# Fitting an antibody to a mixed surface on C2CD3

How does an antibody grip a surface where charges, exposed backbone and hydrophobic side chains lie together? Burying the greasy parts helps, but every polar group that gives up water needs a new partner. That is our problem at this site on human C2 domain-containing protein 3 (C2CD3).

Our target sequence: SSGLLDVGLRYRRSPRTAEGVLAARTVSISVQIIRACGLQAAAKALAEREPALQFSATVGVNASVTTHLSFLPQGEQRRTHPVACSFCPEFSHHVEFTCNLVTQHCSGEACFLAELLEFAEVIFAVYHENTKSASDIISIESCKEYLLGVVKVPTKELLIKRSGITGWY

Our starting antibody Fv: VH: QVQLVQPGAEVKKPGTSVKLSCKASGYTFTDYYMHWVRQAPGQGLEWIGYINPSGGYTNYNQKFKGRATLTVDKSTSTAYMELSSLRSEDTAVYYCARVPYGYYLFGAFDIWGQGTLLTVSS VL: DIVMTQSPDSLAMSLGERVTLNCKASQSVSSYVSWYQQKPGQSPKLLIYGASNRATGVPDRFSGSGSATDFTLTISSVQAEDVADYHCQQYNNWPYTFGQGTKLEIK

Modelled complex:
């Protein structure tokens, strides 16, 4: 009832060179944010929650999606461009997270990426971006993000599925 | 409303352990990360770590060197922080604080508990 | 760790004056800075997130600006209830770190 997000996750290990020493020991986690649908209920709830926004729930939302890999810091977040005035936005957006096979927790302890992926999630936050200024006294607030929904996709299946994870969530 | 409720005070001796609680209400507990922050008397704020209540994933500030353990009980919407091998330097107010989702909001603490004063003295 | 350095350490202002508080990061933190108000005996309260976005319920007299390493919190017309410690925080990278705080008093 809150809507769905069509996404894909893939895992690809960086190739090793003949010298072995020059190759980065990294993995690429590819995330595709393809499209969303069914945002009508979220738009209606937003309009009720934020009446001063002057948001019309009948024309759609200016949707964007933030992608966060749960073990990475905030600075590694990614964001789509907004898709205006839609309840079924098409993003066709691709992001790539490059991770070391051996990495460190905030505590400084080394661990294998597979250990992190066992419990990690890719978190998609879908929000409305207000691009219209309503006041000449507070222009910064006109760019405020408004959360529409959150989608969490566990990464543990990447350890098993060679073709990756894809589908509606 | 949205609240994080903590006990007011705890008194402990050096070398022992303490387990501090933080009861959440007024929101869906598993939709927000829970962080812990402390403040020694007359000092600034120091980040301890976080737990994602949904999957139980945790991260810790290296300064606690494995002494802190964060857990949750989803059935009671309660977060816990256990601190072991207590020292007098651990005397501080310990806050739980939640983090909402958002491109600019994720990492900012929008709701704080009232804090638990932990006193560690012989 | 990223060090957040606030200035001044304290200041005393007359009612109605404009106050500017500064926070400098030891390396770029993009716009991932928040500001908190902490009144005596109370827990911190979020004022500003993302360097410049006012949190819900925060009066219009509070504003934030800055990016990369230099950030400011401005109170356009100080009121008596603004007596507090003010903390900046970066959340660009772990560990999250706070400035040492600025104490604001009214003359």
């Amino acid at each position: 009832s809150s809507g769905l997000l069509d996404v894909g996750l893939r895992y690809r290990r960086s190739p090793r060179t003949a010298e072995g020493v020059l190759a980065a020991r990294t993995v690429s986690i590819s995330v595709q944010i393809i499209r969303a649908c069914g945002l009508q209920a979220a738009a209606k709830a937003l309009a009720e929650r934020e009446p001063a926004l002057q948001f019309s729930a009948t024309v759609g939302v200016n949707a964007s999606v933030t992608t966060h890999l749960s073990f990475l810091p905030q600075g590694e977040q990614r964001r789509t461009h907004p898709v205006a005035c839609s309840f079924c936005p098409e993003f066709s957006h691709h992001v790539e997270f490059t991770c070391n096979l051996v990495t460190q927790h905030c505590s400084g302890e080394a661990c294998f990426l597979a250990e992190l992926l066992e419990f990690a999630e890719v978190i998609f936050a879908v929000y409305h971006e207000n691009t219209k200024s309503a006041s000449d006294i507070i222009s910064i607030e006109s760019c405020k993000e408004y959360l529409l929904g959150v989608v969490k996709v566990p990464t543990k299946e990447l350890l098993i599925k060679r073709s990756g994870i894809t589908g509606w969530y | 409303q949205v609240q994080l409720v903590q006990p007011g005070a705890e008194v402990k001796k050096p070398g022992t352990s303490v387990k501090l609680s933080c009861k959440a209400s007024g929101y869906t507990f598993t939709d927000y990360y829970m962080h812990w922050v402390r403040q020694a008397p007359g000092q600034g704020l120091e980040w301890i770590g976080y737990i994602n209540p949904s999957g139980g994933y945790t991260n810790y500030n290296q300064k606690f060197k494995g002494r802190a353990t964060l857990t949750v009980d989803k059935s009671t919407s309660t977060a816990y922080m256990e601190l072991s091998s207590l020292r007098s330097e651990d005397t501080a107010v310990y806050y739980c604080a939640r983090v909402p989702y958002g491109y600019y909001l994720f990492g900012a603490f929008d709701i704080w508990g009232q804090g638990t004063l932990l006193t560690v003295s012989s | 760790d990223i060090v957040m350095t606030q200035s001044p350490d304290s200041l005393a202002m007359s009612l109605g004056e404009r106050v500017t508080l500064n926070c400098k990061a030891s390396q770029s933190v993009s716009s991932y800075v928040s500001w908190y108000q902490q009144k005596p005996g109370q827990s911190p309260k979020l004022l500003i997130y993302g360097a410049s976005n006012r949190a819900t319920g925060v009066p219009d007299r509070f504003s934030g600006s800055g990016s990369a390493t230099d950030f400011t919190l401005t109170i356009s017309s100080v009121q008596a209830e603004d007596v507090a410690d003010y903390h900046c925080q970066q959340y660009n990278n772990w560990p999250y770190t706070f400035g040492q705080g600025t104490k604001l008093e009214i003359k």

All structures and binding effects here are computed, not measured. Numbering runs sequentially along each chain. Antibody residues are labelled heavy or light, and the rest belong to the target. Each step starts from, and is compared with, the incumbent, the best design so far.

## Heavy CDR-H2 and light CDR-L3

We begin with heavy S54A in CDR-H2, a predicted loss. Serine hydrogen-bonds to target E121, while alanine finds no steady partner, and some CDR-H3 backbone bonds also disappear. Giving up that contact with nothing in its place probably explains the cost. We keep serine.

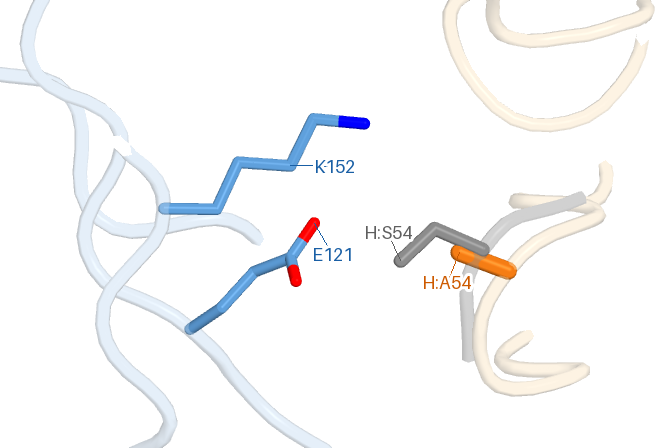
Heavy S54A near target E121 and K152, with the old side chain gray, the new one orange and target residues blue. Each close-up shows one of several predicted models, with close polar atoms joined by dashes; the text follows the consensus of the predictions, so the two can differ.

Next, heavy Y50Q in CDR-H2 joins light W94Y and Y96W in CDR-L3, and predicted binding holds level. Heavy Q50 loses a hydrogen bond to the target S70 backbone. Light Y94, with its smaller ring, keeps target P73 and C106 but releases F71 and L72, while light W96 reaches target Q74. These changes may cancel, and the incumbent stays.

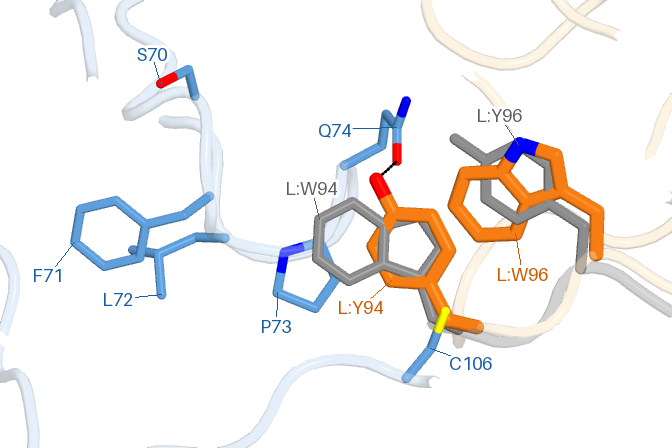
Light W94Y and Y96W beside target S70 through Q74 and C106.

Light N92Y, in CDR-L3, gives a slight predicted gain. The backbone bond to target G75 survives, and the ring now rests against that glycine, plausibly adding useful packing. This becomes the incumbent.

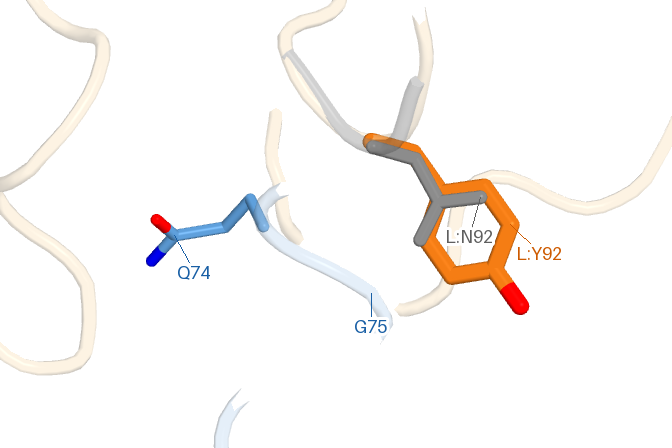
Light N92Y with target Q74 and G75.

## Across both chains

Combining heavy S54W, heavy G102S in CDR-H3 and light Y32H in CDR-L1 leaves predicted binding about the same. Tryptophan trades the hydrogen bond to target E121 for packing against E121, K152 and P154, which may compensate as alanine could not. Heavy S102 bonds to target E145, but its neighbors lose their backbone bonds there. Light H32 preserves contact with target Q74. We adopt none of these replacements.

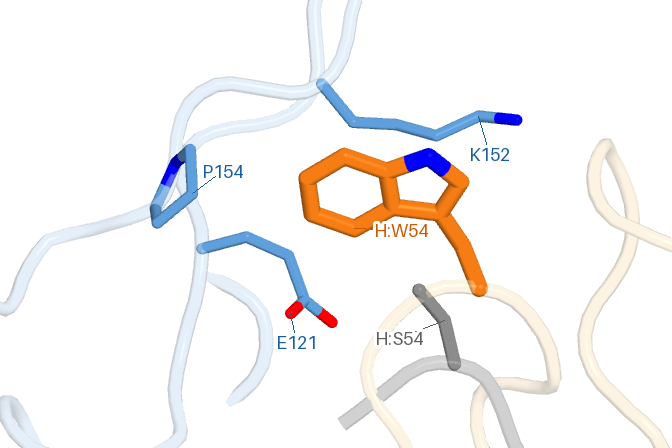
Heavy S54W among target E121, K152 and P154.

With heavy Y33N in CDR-H1, heavy Y103E in CDR-H3 and light Y32H, the antibody is predicted to bind far worse. Previously, heavy Y33 lay against target I123, and heavy Y103 against T66, Q77 and R79. Now the complex cannot be placed reliably. Exchanging a packed ring for a carboxylate may be costly, but we cannot separate the replacements, and we discard them all.

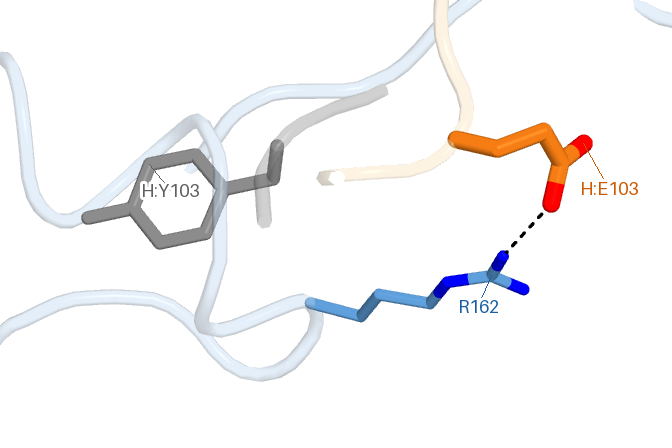
Heavy Y103E and target R162, with the old binder laid onto the new pose.

Now take heavy Y50Q and N59K in CDR-H2, heavy K65Q in the framework, and light N93R in CDR-L3: the set is computed to be favorable. None of the new heavy side chains holds a steady contact, and the bond to target S70 goes. Light R93 only grazes target P73 and E76, where asparagine packed against P73. Although heavy Y103 picks up target R78, the contacts offer no clear explanation. All four carry forward.

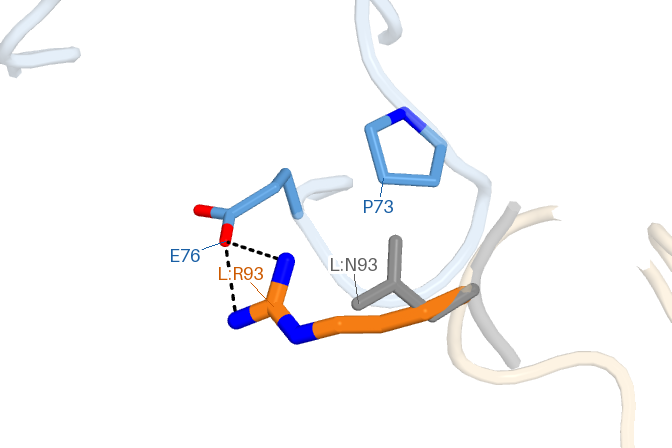
Light N93R near target P73 and E76.

## Heavy CDR-H3 and its surroundings

Heavy Y103F and Y104H in CDR-H3, together with the reversions light Y92N and R93N, are predicted to bind more tightly. Heavy F103 retains target T66, Q77 and R79 and exchanges R78 for Y127. Both heavy positions keep their backbone bonds. Light N92 loses the ring's packing but still bonds to target G75, and light Y96 gains a bond to the Q74 backbone. Credit belongs to the whole set, our new incumbent.

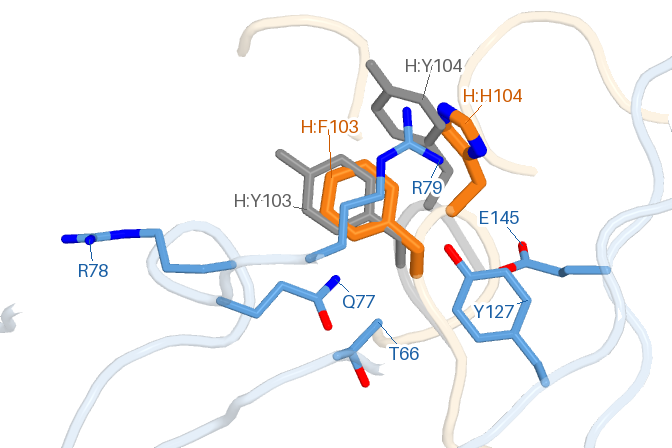
Heavy Y103F and Y104H with target T66, Q77, R78, R79, Y127 and E145.

Further along the loop, heavy G107H produces a large predicted loss. Glycine scarcely meets target Q74, whereas histidine packs and hydrogen-bonds there. But the pose shifts, separating heavy Y33 from target H68 and heavy S54 from K152. There is probably too little room for this side chain, so glycine stays.

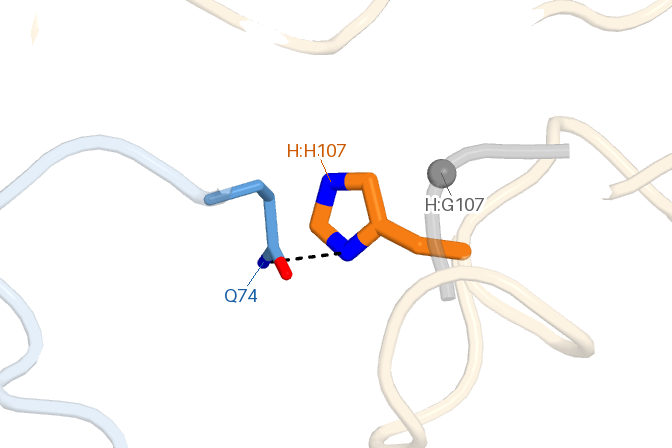
Heavy G107H beside target Q74.

Restoring a hydroxyl through heavy F103Y is computed to be neutral. Both rings make the same packing contacts and backbone bonds, suggesting that the hydroxyl matters little. We retain phenylalanine.

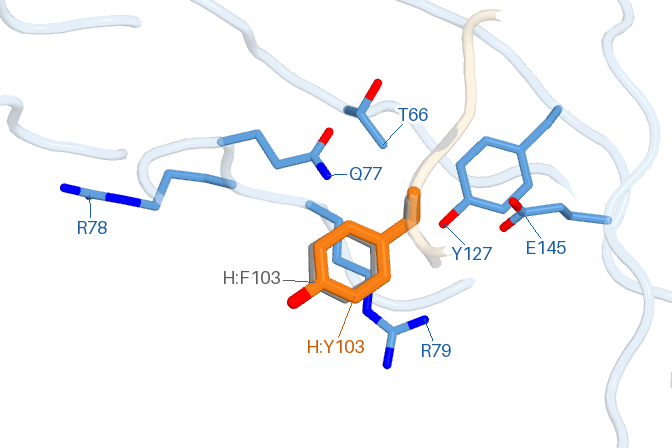
Heavy F103Y among target T66, Q77, R78, R79, Y127 and E145.

Pairing heavy H104R with light N53Y in CDR-L2 yields a slight predicted gain. Arginine keeps the backbone bond to target E145, and its long, positive side chain forms a salt bridge with E129. Light Y53 merely brushes target I140 and C143. The salt bridge is an appealing explanation, though this step does not isolate it. Both replacements enter the incumbent.

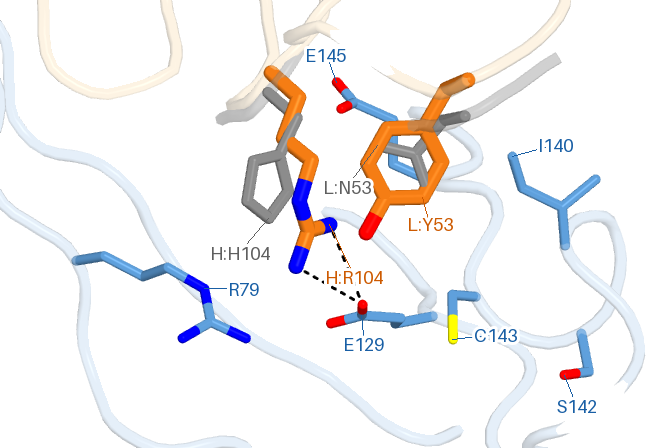
Heavy H104R and light N53Y with target R79, E129, I140, S142, C143 and E145.

Over in CDR-H2, heavy Y57F makes no appreciable predicted difference. Either ring lies against target S70 and F71, so this contact seems to need no hydroxyl. Tyrosine remains.

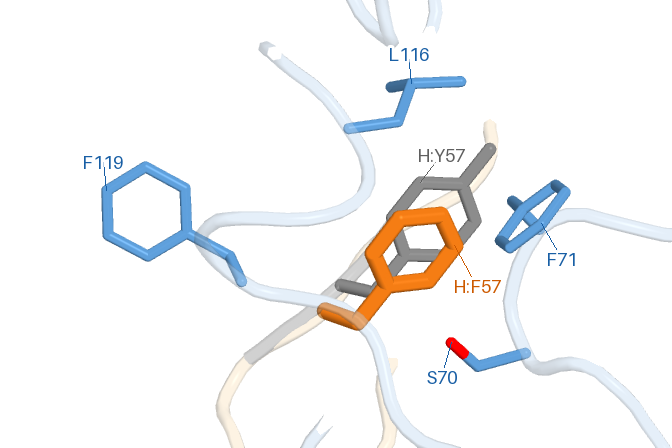
Heavy Y57F near target S70, F71, L116 and F119.

The next step combines heavy F103M, heavy R104Y and light Y53N, and is computed to be strongly unfavorable. Methionine still reaches the ring's partners, and light N53 stays marginal. However, the salt bridge to target E129 vanishes, as does the backbone bond from heavy G102 to target T66. Those losses may contribute, and a flexible chain may substitute poorly for a flat ring, but the contacts do not fully explain so large a drop. The incumbent stands.

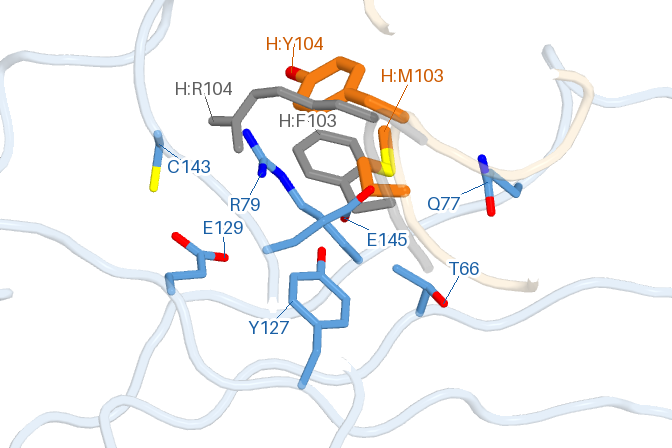
Heavy F103M and R104Y with target T66, Q77, R79, Y127, E129, C143 and E145.

Heavy F103Y with light Y53N leaves predicted binding essentially unchanged. Tyrosine preserves the packing and adds a hydrogen bond to target R79, while asparagine skims target C143 and K144. This suggests that the previous loss comes mainly from the heavy replacements. We carry neither of the present pair forward.

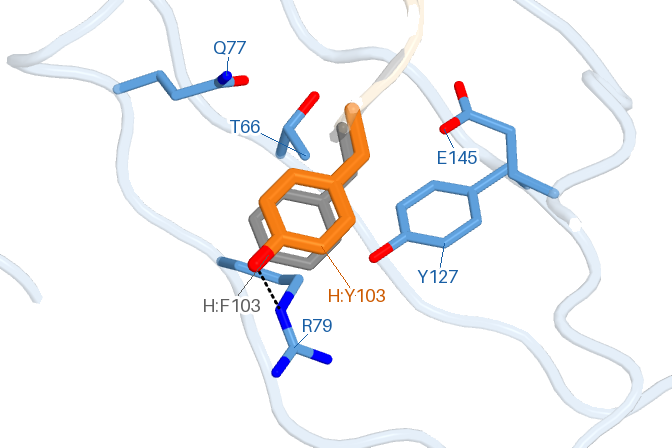
Heavy F103Y beside target T66, Q77, R79, Y127 and E145.

## Around target H68 and Q74

Heavy Y33Q, in CDR-H1, is predicted to bind slightly better. Tyrosine packs against and hydrogen-bonds to target H68, which glutamine hardly reaches. Elsewhere, heavy D31 gains a salt bridge to target K152 as other K152 contacts fade, and heavy F106 gains a backbone bond to target Q74. The benefit may therefore be indirect. We keep glutamine.

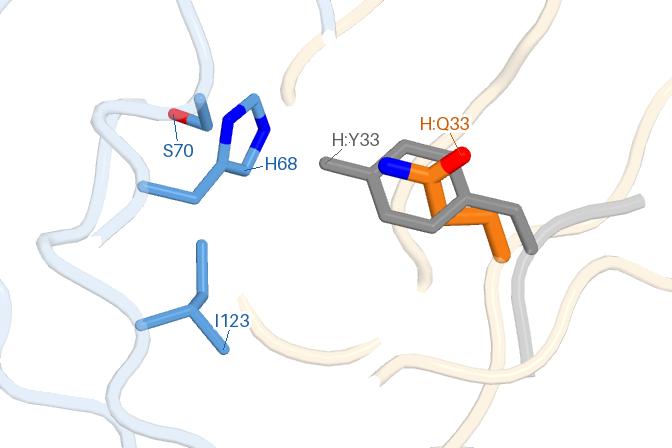
Heavy Y33Q with target H68, S70 and I123.

Light Y91Q, in CDR-L3, brings neither a predicted gain nor a loss. Glutamine largely relinquishes the ring's contact with target Q74, and light Y32 and the heavy F106 backbone lose contacts there too. Light Y96 now packs and bonds to that target residue, perhaps compensating. The incumbent is unchanged.

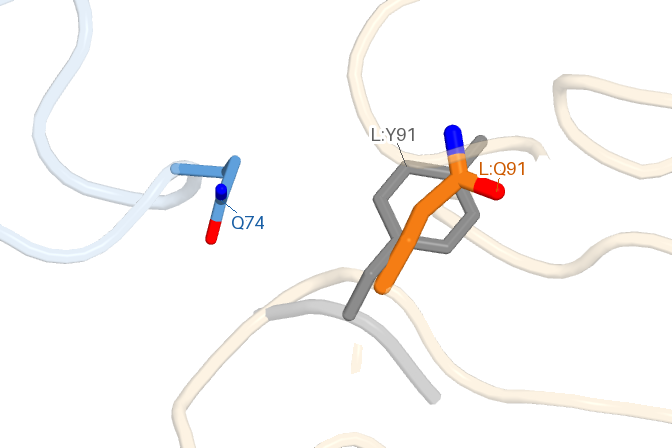
Light Y91Q next to target Q74.

## The whole interface

Our best design carries heavy Y33Q, Y50Q, N59K, K65Q, Y103F and Y104R, plus light N53Y. It is predicted to bind far better than the start, with a confidently modelled interface.

Its sequence: VH: QVQLVQPGAEVKKPGTSVKLSCKASGYTFTDYQMHWVRQAPGQGLEWIGQINPSGGYTKYNQKFQGRATLTVDKSTSTAYMELSSLRSEDTAVYYCARVPYGFRLFGAFDIWGQGTLLTVSS VL: DIVMTQSPDSLAMSLGERVTLNCKASQSVSSYVSWYQQKPGQSPKLLIYGASYRATGVPDRFSGSGSATDFTLTISSVQAEDVADYHCQQYNNWPYTFGQGTKLEIK

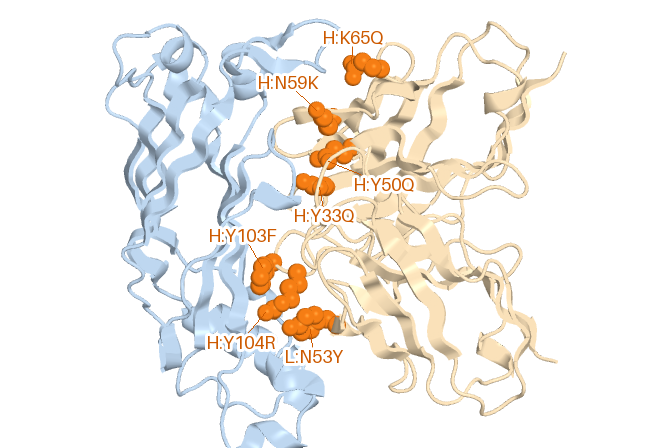
The final complex, with the target pale blue, the binder pale orange and side chains that differ from the start as orange spheres.

So what does this target want? The predictions favor a CDR-H3 whose backbone bonds to target T66, Q74, Q77 and E145. They favor phenylalanine or tyrosine at heavy 103, against target T66, R79 and Y127, and probably arginine at heavy 104, facing E129.

Around that loop, the preferred model spreads rings across the surface: heavy Y101 on target I123 and V150, heavy F106 on H68 and Q74, heavy Y57 on S70 and F71, and light W94 on F71 through P73. Polar partners complete the fit, with heavy S54 meeting target E121, heavy D31 meeting K152, and the light N92 backbone meeting G75. Glutamine is slightly preferred to tyrosine at heavy 33.

The predictions argue against alanine at heavy 54, against histidine's bulk at heavy 107 and, less certainly because other replacements come along, against removing the ring at heavy 103.